Side-chain swaps in a minibinder against a bacterial relaxase domain

The target is a bacterial relaxase/mobilization nuclease domain-containing protein.

Target sequence: MANIKFIAVSRSLSGILDYVTNREKTVERLISGVNCVAQTAQDEFEAVKKQFHKTDGRSYYHIVQAFAPDDPLDFDTAHEIGLKFAKYFKGYQCVVVTHMNTAHIHNHIIMNSVNFKNGQKFHQSAREMQQAK

Starting binder: NIKKLFKEVYKLLKELKELAKKDPELEKEFNDLDEEYNETKAHYKKLKKELKEVDSKQEKFIYQEYFKFPKFLLKRSKRFLKKIKKKLKELQ

Backbone model:
Amino acid sequence: MANIKFIAVSRSLSGILDYVTNREKTVERLISGVNCVAQTAQDEFEAVKKQFHKTDGRSYYHIVQAFAPDDPLDFDTAHEIGLKFAKYFKGYQCVVVTHMNTAHIHNHIIMNSVNFKNGQKFHQSAREMQQAK
Amino acid sequence: NIKKLFKEVYKLLKELKELAKKDPELEKEFNDLDEEYNETKAHYKKLKKELKEVDSKQEKFIYQEYFKFPKFLLKRSKRFLKKIKKKLKELQ
């Protein structure tokens, strides 16, 4: 059973992407894009925000999906679980990164705050985010 | 440790504020780092406030992961500011 938390972040999209994709913590097969290419995600997220004129306020969500230390899970399976969770949010671009260097296997999911189909900002109550879990 | 990093980066920002004006390219880099410092501080304060309302051990682990990001930004800013400082000394 994973524990999941969402934090809205206003700035530093390039910084969070640099941080989560650090090769000391992950490898290329554990870095994936959903509705975007991971390597160009910064530009793709910004393009969607510019397209819909929503460059202010919440820039992205930093989501951590942490698995229990006794969970019999390998890194590839954890990554697939992260991808399935990210795909639940229809119309949003995500980068999913599985980190290998902690006592808990965990995924970082960086989700754009603006829907690429209609420009709506992701605005979910805490109850709705728990429901997606 | 993160409070020490905030103090170190703030000291460098204060030291270099007037000196960076001597070179327009370095001044732009300085201003970007100064803005990022303020945003990092605001993000850190938000995380601290949210952590105060956390009861569960698993959620506390997640916040330990969240604090690593502002720490990463401060370490990176320290490196960039030291590089700017070195370049400004070479112009003297």

Nothing here was measured: every structure and outcome is a computed prediction.

Round 1. Lys68→Tyr and Phe69→Met, in the binder's third helix, made the modelled interaction weaker. Tyr68 still lay against the target's Tyr19, but Met69 reached only Ile16 of the target helix, where the phenyl ring had covered Gly15, Ile16 and Tyr19. Two salt bridges elsewhere disappeared and another formed. The starting design remained the current lead.

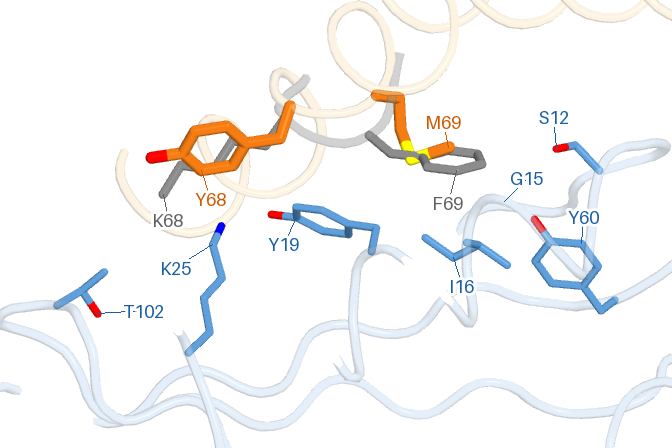
Lys68→Tyr and Phe69→Met near target Gly15, Ile16 and Tyr19, with old side chains gray, new ones orange and target residues blue. Only one of the repeated predictions is pictured each time, with dashes for its possible hydrogen bonds; the text follows the consensus of the predictions, so the two can differ.

Round 2. With Glu36→Val and Leu47→Met in the second helix, the modelled interaction became much weaker, and no reliable binding pose emerged. The original residues had only grazed target Ser12 and Ile7, respectively, so their contacts do not explain the drop.

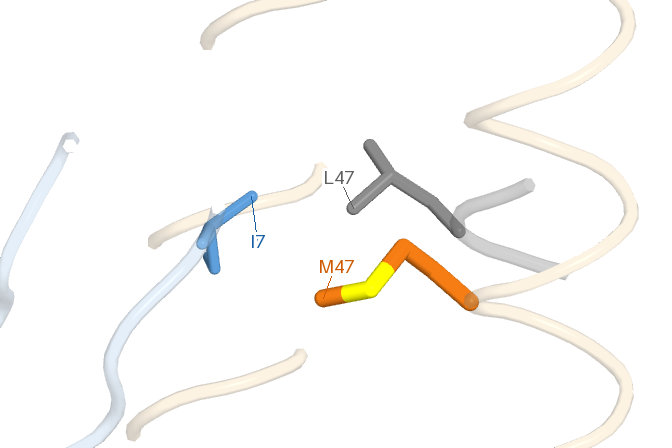
Leu47→Met beside target Ile7.

Round 3. Leu47→Trp and Ile62→Gln also weakened the modelled interaction greatly, leaving the binder's placement uncertain. Ile62, in the third helix, had nestled among the target's strand residues Asn3, Ile4, Lys5, Val64 and Ala66. A polar amide probably suits that largely nonpolar seat poorly, though the bulky tryptophan may share the blame.

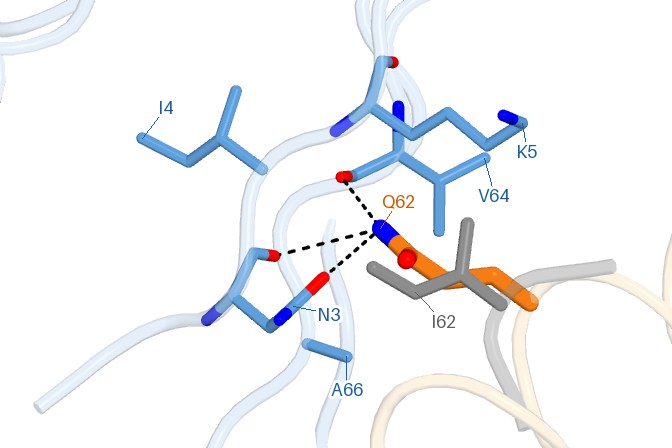
Ile62→Gln among target Asn3, Ile4, Lys5, Val64 and Ala66.

Round 4. Glu59→Met and Phe69→Ile strengthened the modelled interaction, and this variant became the current lead. Met59 rested against target Asn3, which the glutamate had only brushed. Ile69 kept target Tyr19 and traded Gly15 and Ile16 for His62. Binder Glu39 lost its salt bridge to target Arg11 but gained a hydrogen bond to the Ser10 backbone. Either swap might have improved the fit.

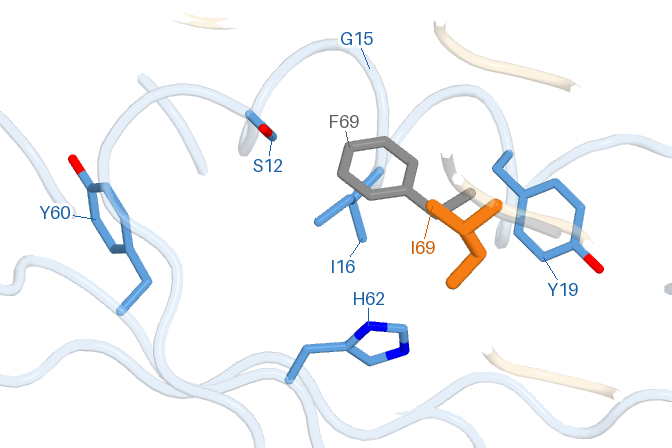
Phe69→Ile near target Gly15, Ile16, Tyr19 and His62.

Round 5. Glu39→Lys and Glu50→Arg, both in the second helix, left the modelled interaction far weaker, with no dependable pose. Glu39 had hydrogen-bonded to the backbone of the target's Ser10–Arg11–Ser12 loop, and Glu50 had formed a salt bridge with target Lys5. Reversing both charges probably removed these attractions and brought repulsion from Arg11 and Lys5.

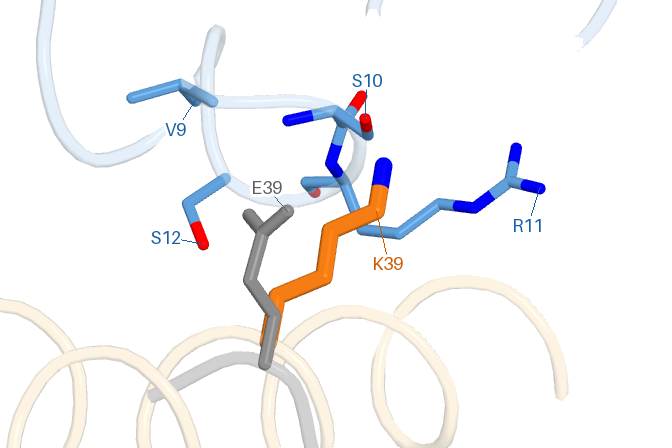
Glu39→Lys by target Val9 through Ser12, with the variant laid onto the earlier design's pose.

Round 6. After Glu36→Lys and Met59→Gln, the modelled interaction was much weaker and the complex could not be placed with confidence. Glu36 had touched target Ser12, and Met59 target Asn3. A positive charge near the target's Arg11 may be unwelcome, but the more polar residue at binder position 59 could also have mattered.

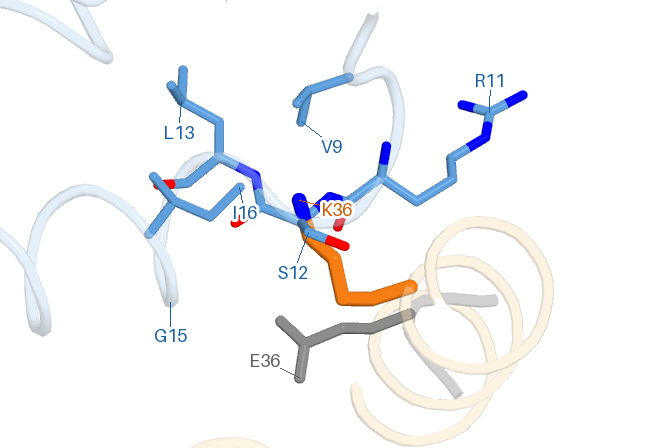
Glu36→Lys near target Arg11 and Ser12, with the variant laid onto the earlier design's pose.

Round 7. Glu35→Trp and Glu65→Phe sharply weakened the modelled interaction. Trp35 spread over the target's Ser10–Ser12 loop but gave up the salt bridge with Arg11. Phe65 touched target Val64 and His106 but could not make the glutamate's hydrogen bond to His106. Added ring surface apparently did not repay the lost polar pairings.

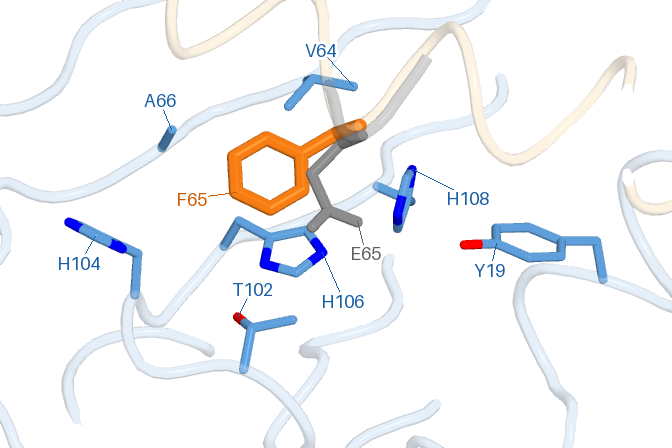
Glu65→Phe near target Val64 and His106.

Round 8. His43→Asn and Gln58→Gly gave a stronger modelled interaction and a new current lead. His43 had touched target Val9 and hydrogen-bonded to the Ala8 backbone, whereas Asn43 only skimmed that strand. Gly58 likewise lost most of the glutamine's contact with target Asn3. Binder Met59 did gain target Lys5, and smaller side chains may have eased crowding, but the contacts offer no clear explanation.

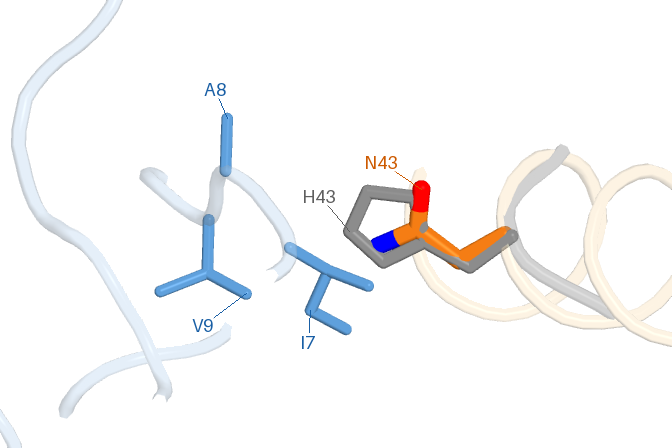
His43→Asn alongside target Ile7, Ala8 and Val9.

Round 9. Phe72→Ile and Arg76→Phe, in the third helix, made the modelled interaction far weaker, and no trustworthy pose remained. Phe72 had lain against Asp18 and Tyr19 of the target helix, while Arg76 had hydrogen-bonded to Ser14 and paired with Asp18. Losing a broad ring and a complementary charge together plausibly loosened this end of the interface.

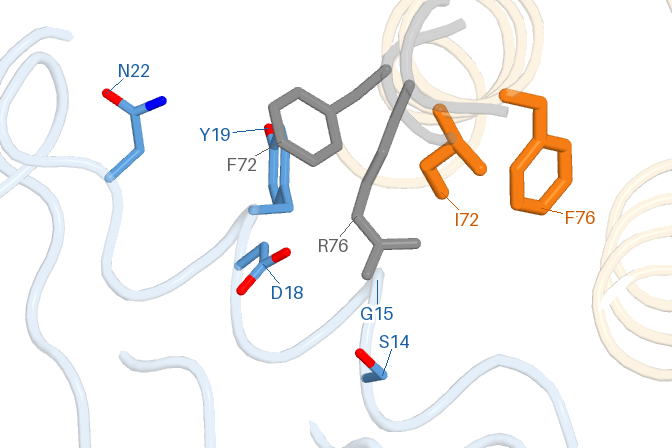
Phe72→Ile and Arg76→Phe near target Ser14, Asp18 and Tyr19, with the variant laid onto the earlier design's pose.

Round 10. Glu39→Tyr with Lys68→Arg produced a much weaker modelled interaction. Tyr39 touched target Val9 and Arg11 but made none of the glutamate's hydrogen bonds to the loop, where a carboxylate is well suited to accept them. Arg68 stayed on target Tyr19 but came close to the like-charged Lys25. Both changes could have been costly.

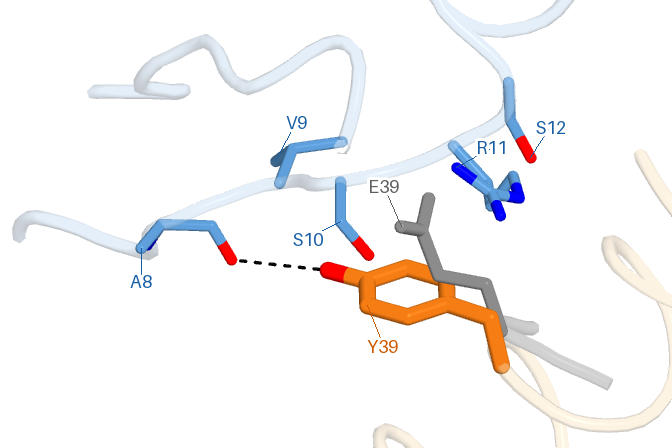
Glu39→Tyr beside target Val9 through Ser12.

Round 11. Tyr66→Met and Lys68→Leu left the modelled interaction about the same, so the current lead stood. Met66 kept target Ile7 and His62 but lost contact with Lys5 and Val64, along with the tyrosine's hydrogen bonds to the Lys5 and His62 backbone. Leu68 took over the contact with target Tyr19. Unless the swaps offset each other, those bonds contributed little.

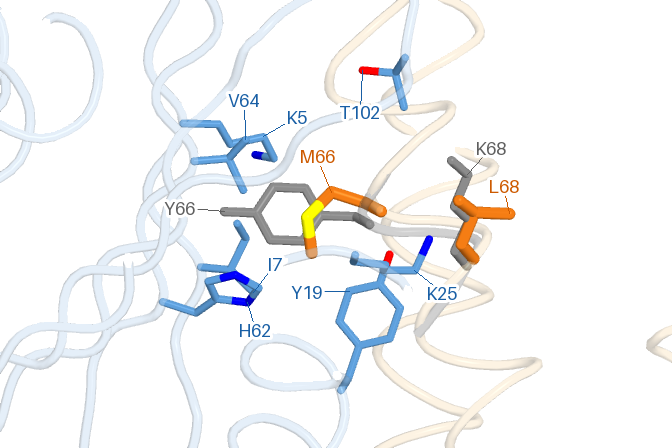
Tyr66→Met and Lys68→Leu near target Lys5, Ile7, Tyr19, His62 and Val64.

Round 12. Met59→Glu and Ile69→Phe, which restored two starting residues, weakened the modelled interaction greatly. Glu59 scarcely reached target Asn3 and lost the methionine's contact with Lys5. Phe69 touched target Tyr19 and His62 just as isoleucine had, yet binder Glu36 and Glu39 lost their hold on target Ser12. This supported the round 4 pair without separating its members.

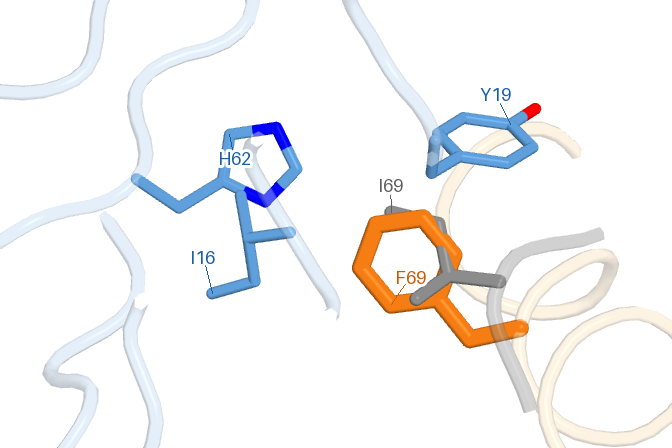
Ile69→Phe near target Ile16, Tyr19 and His62.

Round 13. With Phe61→Ser and Ile69→Ser, the modelled interaction grew far weaker and the binder adopted another pose. Phe61 had covered target Ala66, Thr102, His104 and His106, but Ser61 found no lasting partner. Ser69 left target Tyr19 and His62 and only grazed Ala8 and Ser10. The small polar serines probably offered too little surface to anchor the third helix.

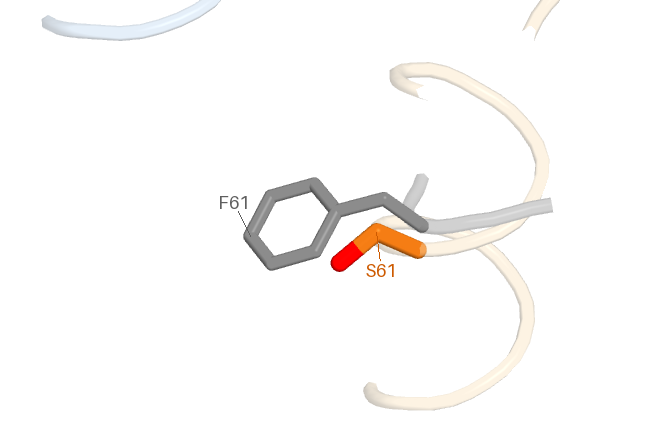
Phe61→Ser, with the old binder laid onto the new pose and no target residue close enough to be drawn.

Round 14. Glu39→Met and Thr40→Ile resulted in a much weaker modelled interaction. Met39 touched target Val9, Ser10 and Arg58, but without a carboxylate it kept none of the loop hydrogen bonds, the likeliest cause of the drop. Thr40 had only brushed target Ser12, and Ile40 made no consistent contact.

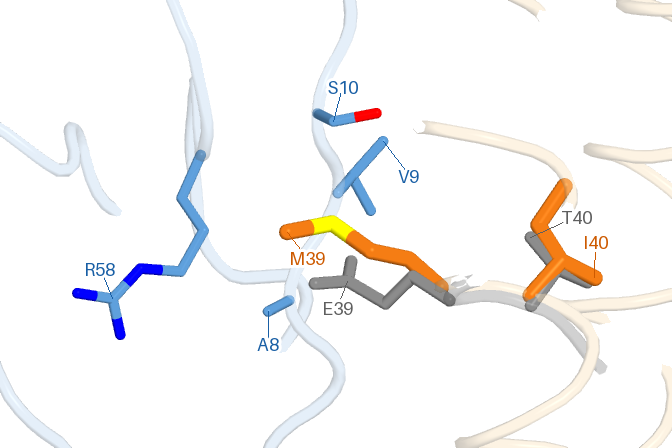
Glu39→Met and Thr40→Ile near target Ala8, Val9, Ser10 and Arg58, with the old binder laid onto the new pose.

Round 15. Lys46→Met and Tyr66→Leu made the modelled interaction stronger, and the variant took over as current lead. Met46 lightly touched target Ile7, where the lysine had had no stable partner. Leu66 gave up the tyrosine's backbone hydrogen bonds and its contacts with target Lys5 and His62, but kept Ile7 and Val64. Leucine may fit that hydrophobic pair well, although removing the charge at binder position 46 could also have helped.

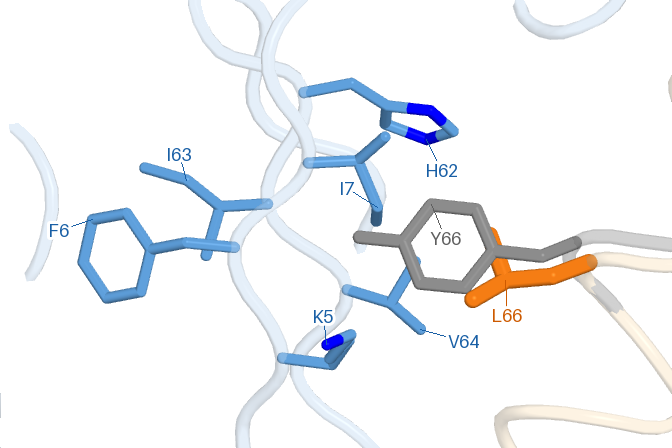
Tyr66→Leu near target Lys5, Ile7, His62 and Val64.

Round 16. Leu66→Arg and Leu73→Phe left the modelled interaction far weaker. Arg66 kept target Ile7 but lost Val64 and brought a positive charge near Lys5. Phe73 extended the leucine's contact with target Gly15 to Ser12 and Ile16, while binder Glu39 lost its bonds to the target's Ser10 and Arg11 backbone. Repulsion, crowding of the loop, or both may have been responsible.

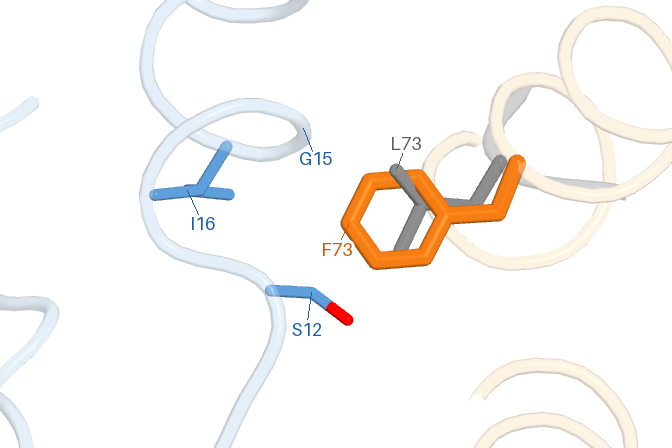
Leu73→Phe near target Ser12, Gly15 and Ile16.

The best design came from round 15 and carried His43→Asn, Lys46→Met, Gln58→Gly, Glu59→Met, Tyr66→Leu and Phe69→Ile. Its modelled interaction was far stronger than the starting design's, and its interface was predicted with confidence.

Final binder: NIKKLFKEVYKLLKELKELAKKDPELEKEFNDLDEEYNETKANYKMLKKELKEVDSKGMKFIYQELFKIPKFLLKRSKRFLKKIKKKLKELQ

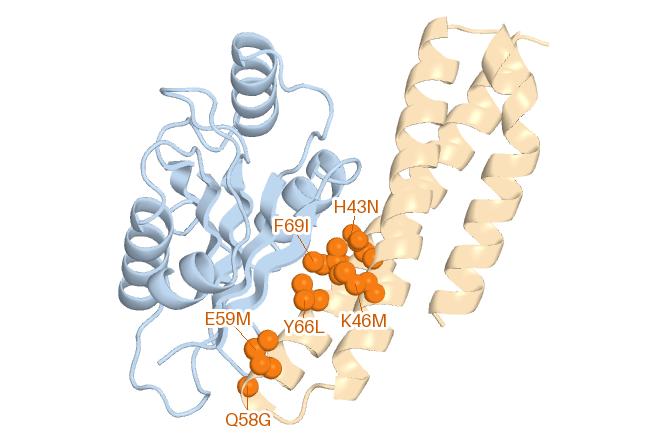
The final complex, with the target pale blue, the binder pale orange and the side chains that differ from the start as orange spheres.

Because swaps came in pairs, the preferences of single positions are inferences. Against the target's strands, the predictions favor a nonpolar face on the binder's third helix: Met59 on target Asn3 and Lys5, Phe61 by Ala66 and His104, Ile62 among Ile4, Val64 and Ala66, and Leu66 on Ile7 and Val64. Along the target helix, they favor binder Ile69 and Phe72 against Tyr19, with Arg76 pairing with Asp18.

They also favor keeping the binder's acidic side chains, especially Glu39, which hydrogen-bonds to the target's Ser10–Ser12 loop and was never replaced without a large predicted loss. Binder Glu35 pairs with target Arg11, and Glu50 with Lys5, while small residues appear to suffice at binder positions 43 and 58. The predictions argue against positive charges near target Lys5 or Arg11, polar residues in place of the hydrophobic anchors, and large rings that add contact at the expense of salt bridges or loop hydrogen bonds.